The target is a DUF1273 domain-containing protein from an Oscillospiraceae bacterium.

Target sequence: MQSEIKSCAFTGHRQIKKEHISLINERLGAAIEYAYSQGCKRFLSGGAVGFDTAAAREVLRFKLAHPDVSLIMLLPCVEQDRLWSDRQKDAYEYILSNSDEVRYISDSYDNICMRRRNQALAEECDIMIAYLSHSISGAGQTVRMAQKLGKSVFNLYHDIESRLKNSI

Starting minibinder sequence: MPRRVYMRLTTEIDDDGRIYVTATPGPAPSPRAARESVFEVYEDVQDRLRRRGADSSRRLDYLRRLFRRLFRLLDRRIARAER

All structures and binding effects described here are computed predictions, not laboratory measurements.

## Candidate 1

With R18->N/L70->K, predicted affinity falls sharply from that of the starting design, which serves as the current lead. In the lead, R18 on the binder's second strand lies against target D107 and R116 and forms a salt bridge with D107. L70, on the binder's second helix, rests against target Y104. The mutant cannot be placed reliably, so its contacts are unknown, but burying a charged lysine beside an aromatic ring could be costly.

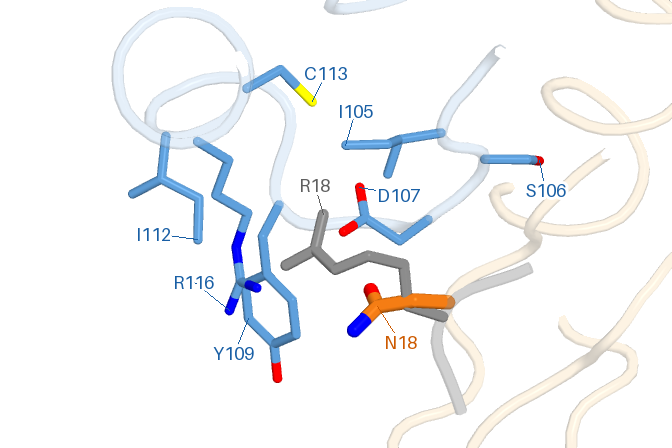
R18->N, overlaid on the lead's pose near target D107 and R116, with the old side chain gray, the new one orange and target residues blue. Only one of the repeated predictions is pictured each time, with dashes for its possible hydrogen bonds; the text goes by what most predictions agree on, which may be fewer bonds.

## Candidate 2

R18->L/V21->M is computed to be strongly unfavorable. Leucine cannot make the salt bridge to target D107. Binder V21 pairs with target Y104 through a backbone hydrogen bond, which methionine could in principle keep, although its longer side chain may fit poorly. The binding geometry is too uncertain to tell.

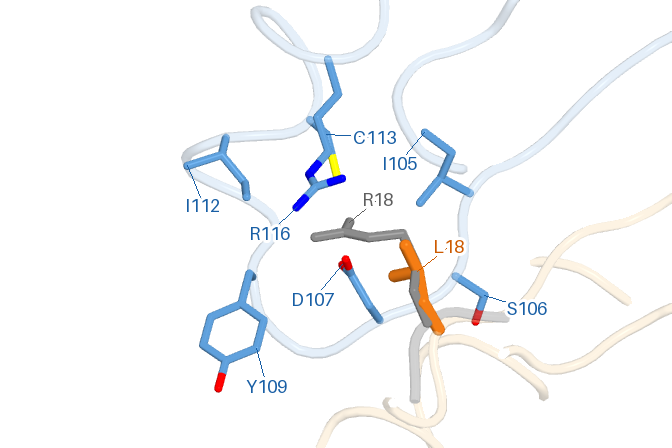
R18->L, overlaid on the lead's pose near target S106, D107 and R116.

## Candidate 3

Predicted affinity falls with L73->H/R80->V. On the binder's helix, L73 nestles among target L96, S97 and V102, whereas histidine keeps only L96. Valine gives up the hydrogen bond from R80 to target N98. Binder L70 also loses contact with target Y104, and new polar contacts from binder Y62 and R72 do not compensate. A polar ring probably suits this largely hydrophobic patch less well than leucine.

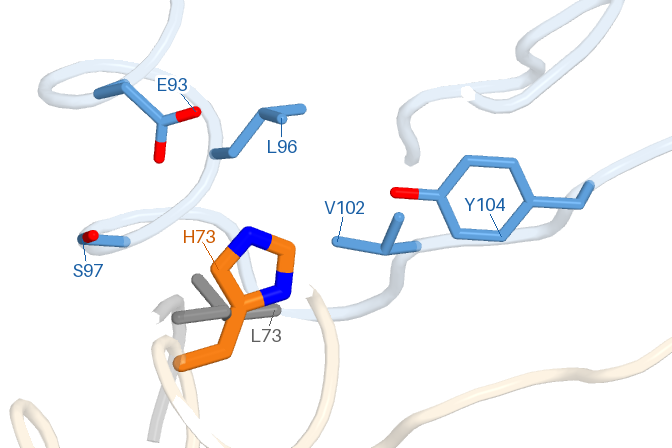
L73->H beside target L96, S97 and V102.

## Candidate 4

R18->Y/L70->R brings a large fall in predicted affinity. Tyrosine removes the positive charge beside target D107, while arginine puts one where leucine met target Y104. No dependable pose emerges. The result resembles candidate 1 and suggests that binder position 70 accepts charge poorly, though both candidates also alter R18.

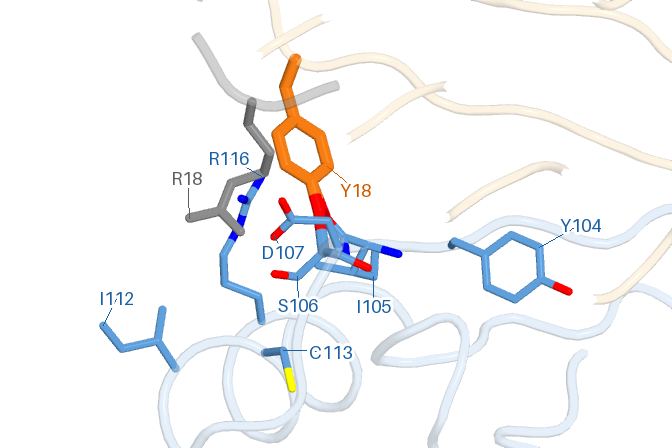
R18->Y near target I105, D107 and R116.

## Candidate 5

The pair Y62->H/R77->L is computed to be highly unfavorable. Binder Y62 lies against target C77, V78, E79 and S106 and hydrogen-bonds to the V78 backbone. Farther along the same helix, R77 bonds to the backbone of target L96 and S99. Histidine has less reach than tyrosine, and a leucine side chain cannot donate hydrogen bonds. Both ends of the helix may therefore be loosened, but the mutant's placement is unresolved.

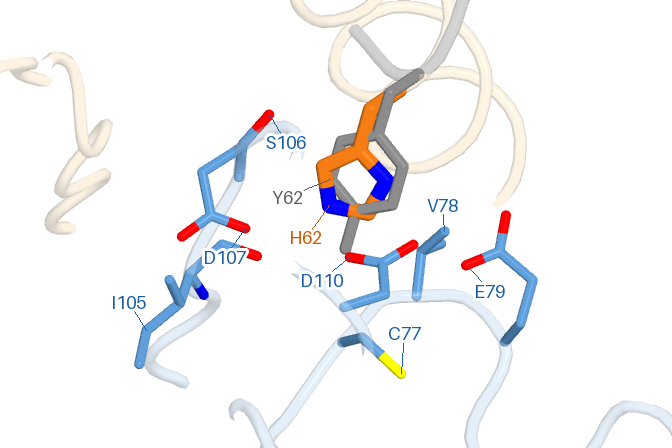
Y62->H, overlaid on the lead's pose near target C77, V78, E79 and S106.

## Candidate 6

For V21->A/Y62->W, predicted affinity falls steeply. Alanine shrinks the strand residue paired with target Y104, and tryptophan replaces the phenol beside target V78 with a larger ring that lacks the hydroxyl. Together with candidate 5, this hints that an aromatic ring alone is insufficient at binder position 62. Without a trustworthy pose, neither mutation can be singled out.

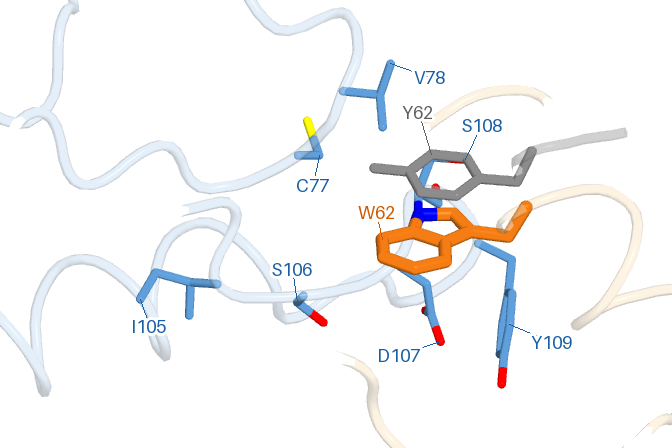
Y62->W near target V78, S106 and D107.

## Candidate 7

Y20->H/R80->V is computed to be unfavorable. Binder Y20 rests on target I105, but the smaller, more polar histidine only grazes Y104 and I105. Valine brushes target N98 without the former hydrogen bond. The backbone bond between binder I19 and target S106 also disappears, and binder Y62 shifts its hydrogen bond from target V78 to S106. Reduced cover over I105 may contribute to the loss.

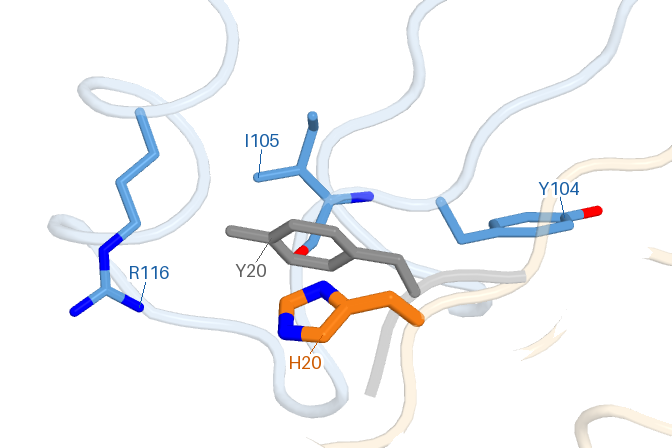
Y20->H beside target Y104 and I105.

## Candidate 8

Predicted affinity falls with R69->E/L70->G. In the lead, binder R69 forms salt bridges with target D81 and E93 and hydrogen-bonds to the V78 backbone. Glutamate would be expected to repel these acidic residues, while glycine removes the side chain facing target Y104 and tends to destabilize helices. These explanations are tentative because the mutant's pose is uncertain.

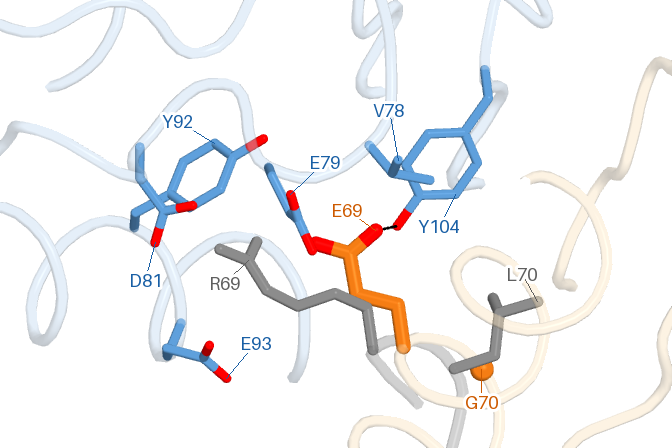
R69->E/L70->G near target V78, D81, E93 and Y104.

## Candidate 9

With P25->R/R76->N, predicted affinity rises. P25, in the loop after the binder's second strand, hardly reaches target D100. Arginine forms a salt bridge with it and a hydrogen bond to the target N98 backbone. On the helix, N76 replaces a salt bridge to target E93 with a hydrogen bond, and binder R72 takes up the ionic pairing. Binder R18 loses its salt bridge to target D107.

The new loop contacts plausibly outweigh that loss, although neither mutation is tested alone. This candidate becomes the current lead, and both mutations are carried forward.

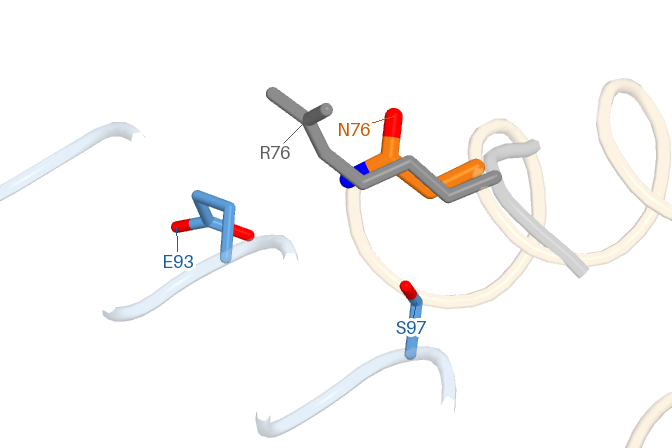
R76->N beside target E93 and S97.

## Candidate 10

R18->Q/R59->E is computed to be strongly unfavorable relative to the new lead. Binder R18 still lies against target D107, whereas glutamine only skims S106, D107 and R116. R59, on the binder's helix, has little contact with D107, but its replacement brings a negative charge close to that aspartate. Repulsion is a likely contributor.

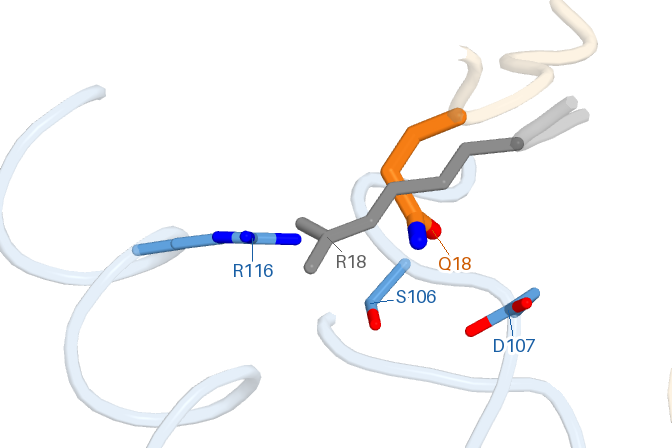
R18->Q near target S106, D107 and R116.

## Candidate 11

A steep fall in predicted affinity follows R18->E/Y62->H. Binder E18 escapes the like-charge pairing with target R116 but creates another with D107. In the current lead, Y62 touches target V78, D107 and S108 and hydrogen-bonds to the S106 backbone. Histidine retains only a contact with S106. Both the acid near D107 and the smaller ring may be costly.

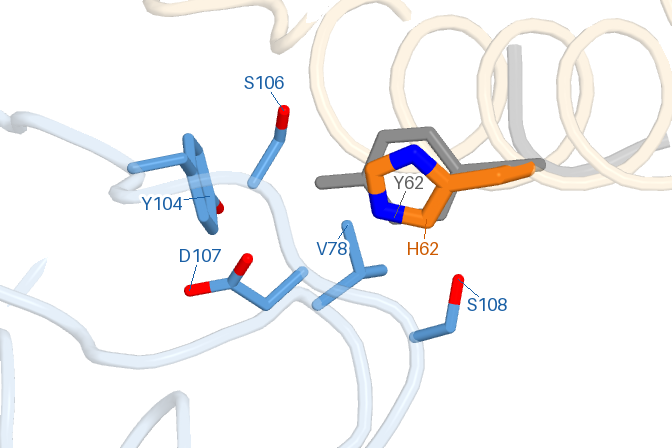
Y62->H near target V78, S106, D107 and S108.

## Candidate 12

Predicted affinity falls far below the lead's with V21->Y/A23->Y. These binder residues form backbone hydrogen bonds with target Y104 and V102, respectively, joining the two proteins strand to strand. Alternate residues in a strand point the same way, so the tyrosines may crowd one face and obstruct pairing. The mutant has no well-defined placement to confirm this.

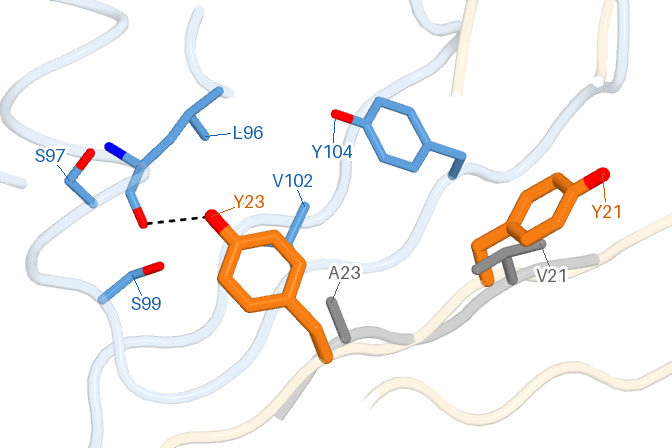
V21->Y/A23->Y near target L96, V102 and Y104.

## Candidate 13

R18->T/R80->Q leaves predicted affinity essentially unchanged, and the current lead is kept. Threonine makes only marginal contact with target D107, and glutamine loses the hydrogen bond to target N98. Binder R25 loses its salt bridge to target D100 but gains a bond to the S97 backbone, while binder N76 releases target E93. The contacts do not explain the neutral result. It does suggest that neither replaced arginine is essential in this lead.

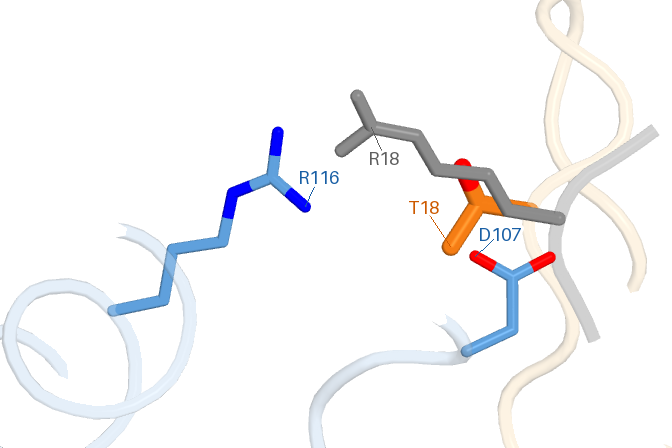
R18->T near target D107 and R116.

## Candidate 14

The computed effect of R25->L/R77->Y is very unfavorable. Leucine gives up the salt bridge to target D100 and the bond to the N98 backbone. Tyrosine still leans on target S97 but loses the hydrogen bonds that R77 makes to the backbone of L96, S97 and S99. This end of a target helix and the following loop appear to favor flexible, positively charged hydrogen-bond donors.

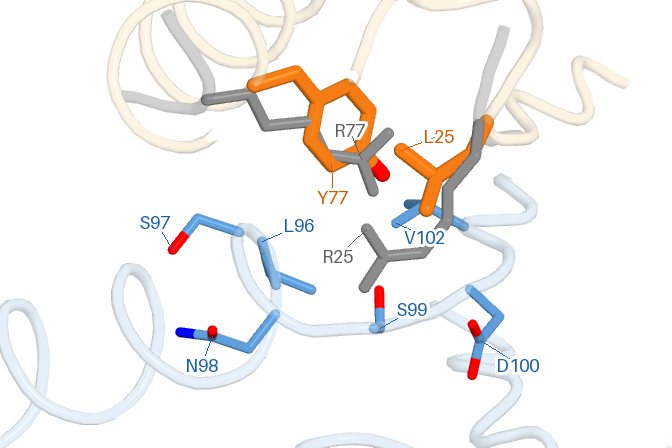
R25->L/R77->Y around target L96, S97, N98, S99 and D100.

## Candidate 15

With R59->Y/L66->V, predicted affinity falls substantially. Tyrosine gains contact with target D107, and valine still touches target V78 and Y104, as leucine does. Elsewhere, binder R58 gains a salt bridge to D107, while binder R18, L73 and N76 lose contacts with target D107, V102 and E93, respectively. These shifts do not clearly account for so large a fall. Valine is shorter and less suited to a helix than leucine, so it may fill the site less well.

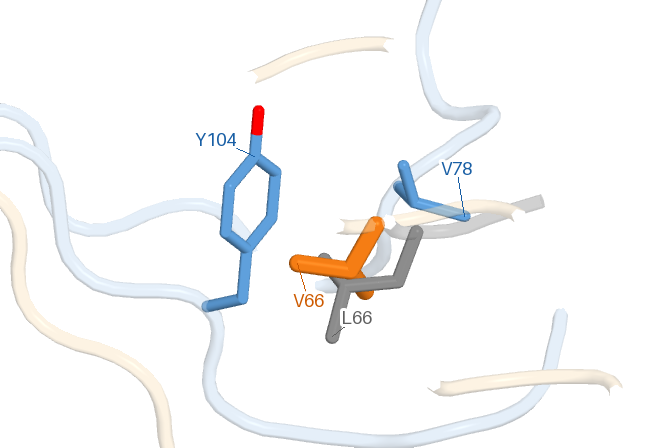
L66->V beside target V78 and Y104.

## Candidate 16

T24->R/R80->L is computed to be favorable. On the binder's strand, arginine keeps threonine's contact with target E101 and adds a salt bridge, and nearby T22 gains contact with target R103. On the helix, leucine trades the hydrogen bond to target N98 for a contact with S97.

Pairing with the acidic E101 is a plausible source of the gain. Leucine may also help, since it is longer and more helix-friendly than the valine of candidates 3 and 7, but the contributions cannot be separated. This candidate becomes the current lead, with both mutations retained.

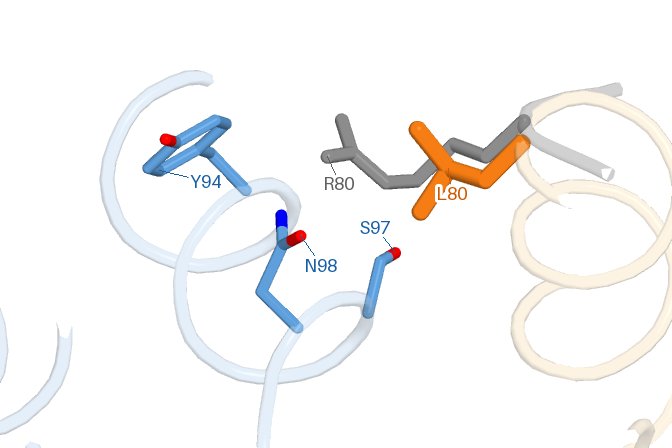
R80->L near target Y94, S97 and N98.

## Candidate 17

Predicted affinity falls with R18->K/R77->Y. Lysine forms a salt bridge with target D107, although it remains near the like-charged R116. Tyrosine again keeps contact with target S97 while losing the hydrogen bonds to L96 and S99. Binder R25 gains a bond to the target S97 backbone, and binder Y62 loses contact with target S108. As in candidates 5 and 14, the loss of R77 may be a main cost, and the added salt bridge does not rescue the pair.

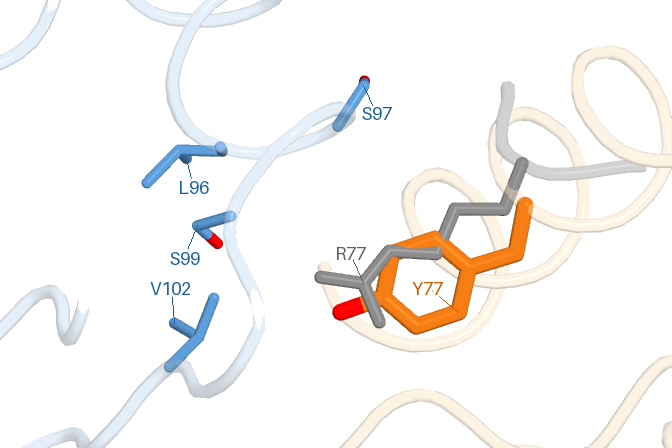
R77->Y near target L96, S97 and S99.

## Candidate 18

V21->T/R25->Y is computed to be strongly unfavorable. Threonine preserves the backbone bond to target Y104. Tyrosine keeps the backbone bond to target D100, lies against S99 and D100, and bonds to the L96 backbone, but the D100 salt bridge and the bond to N98 are gone. Binder R77 also loses its bond to target L96, and binder L80 leaves target S97. Tyrosine may displace R77 while failing to replace the charge of R25, and a polar side chain at position 21 may add to the cost.

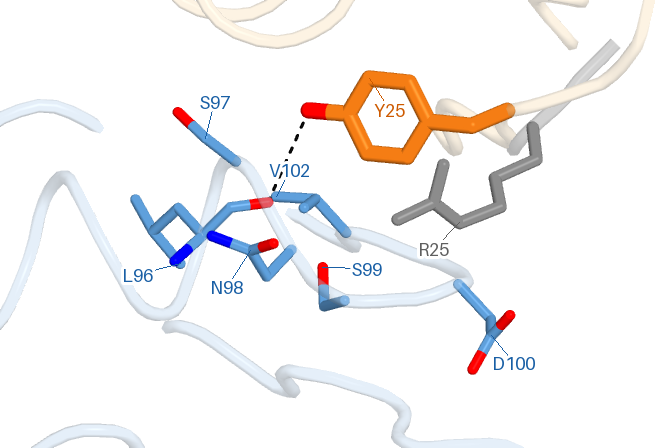
R25->Y among target L96, N98, S99 and D100.

## Final design and interface preferences

The best design is candidate 16, which carries T24->R/P25->R/R76->N/R80->L. Its predicted affinity is far above that of the starting design, and its interface is modelled with confidence.

Final sequence: MPRRVYMRLTTEIDDDGRIYVTARRGPAPSPRAARESVFEVYEDVQDRLRRRGADSSRRLDYLRRLFRRLFRLLDNRIALAER

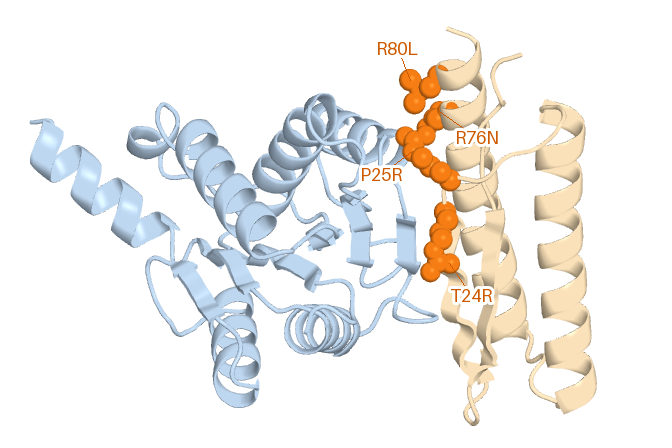
The final complex, with the target pale blue, the binder pale orange and side chains that differ from the start shown as orange spheres.

Because every candidate pairs its mutations, preferences at single positions remain inferences. The predictions favor a binder strand paired with target V102 and Y104, with valine at position 21, a small residue at 23 and tyrosine at 20 over target I105. Arginines at binder positions 24 and 25 complement target E101 and D100.

Along the binder's helix, the predictions favor Y62 between target V78 and S106, and leucines at 66, 70 and 73 toward the hydrophobic surface of target V78, Y104, V102 and L96. Binder R65, R69 and R72 match target E79, D81 and E93, and R77 supplies hydrogen bonds to the target backbone at L96 and S99. Asparagine at 76 and leucine at 80 are accommodated beside target S97. Position 18 keeps its arginine, although threonine appears tolerable.

The predictions disfavor acidic binder residues near target D107, D81 or E93, bulky rings at binder positions 21 and 23, and polar or smaller replacements for the leucines at 66, 70 and 73. They also disfavor exchanging binder R25 or R77 for leucine or tyrosine, which can touch the target but do not reproduce arginine's charge and hydrogen bonding.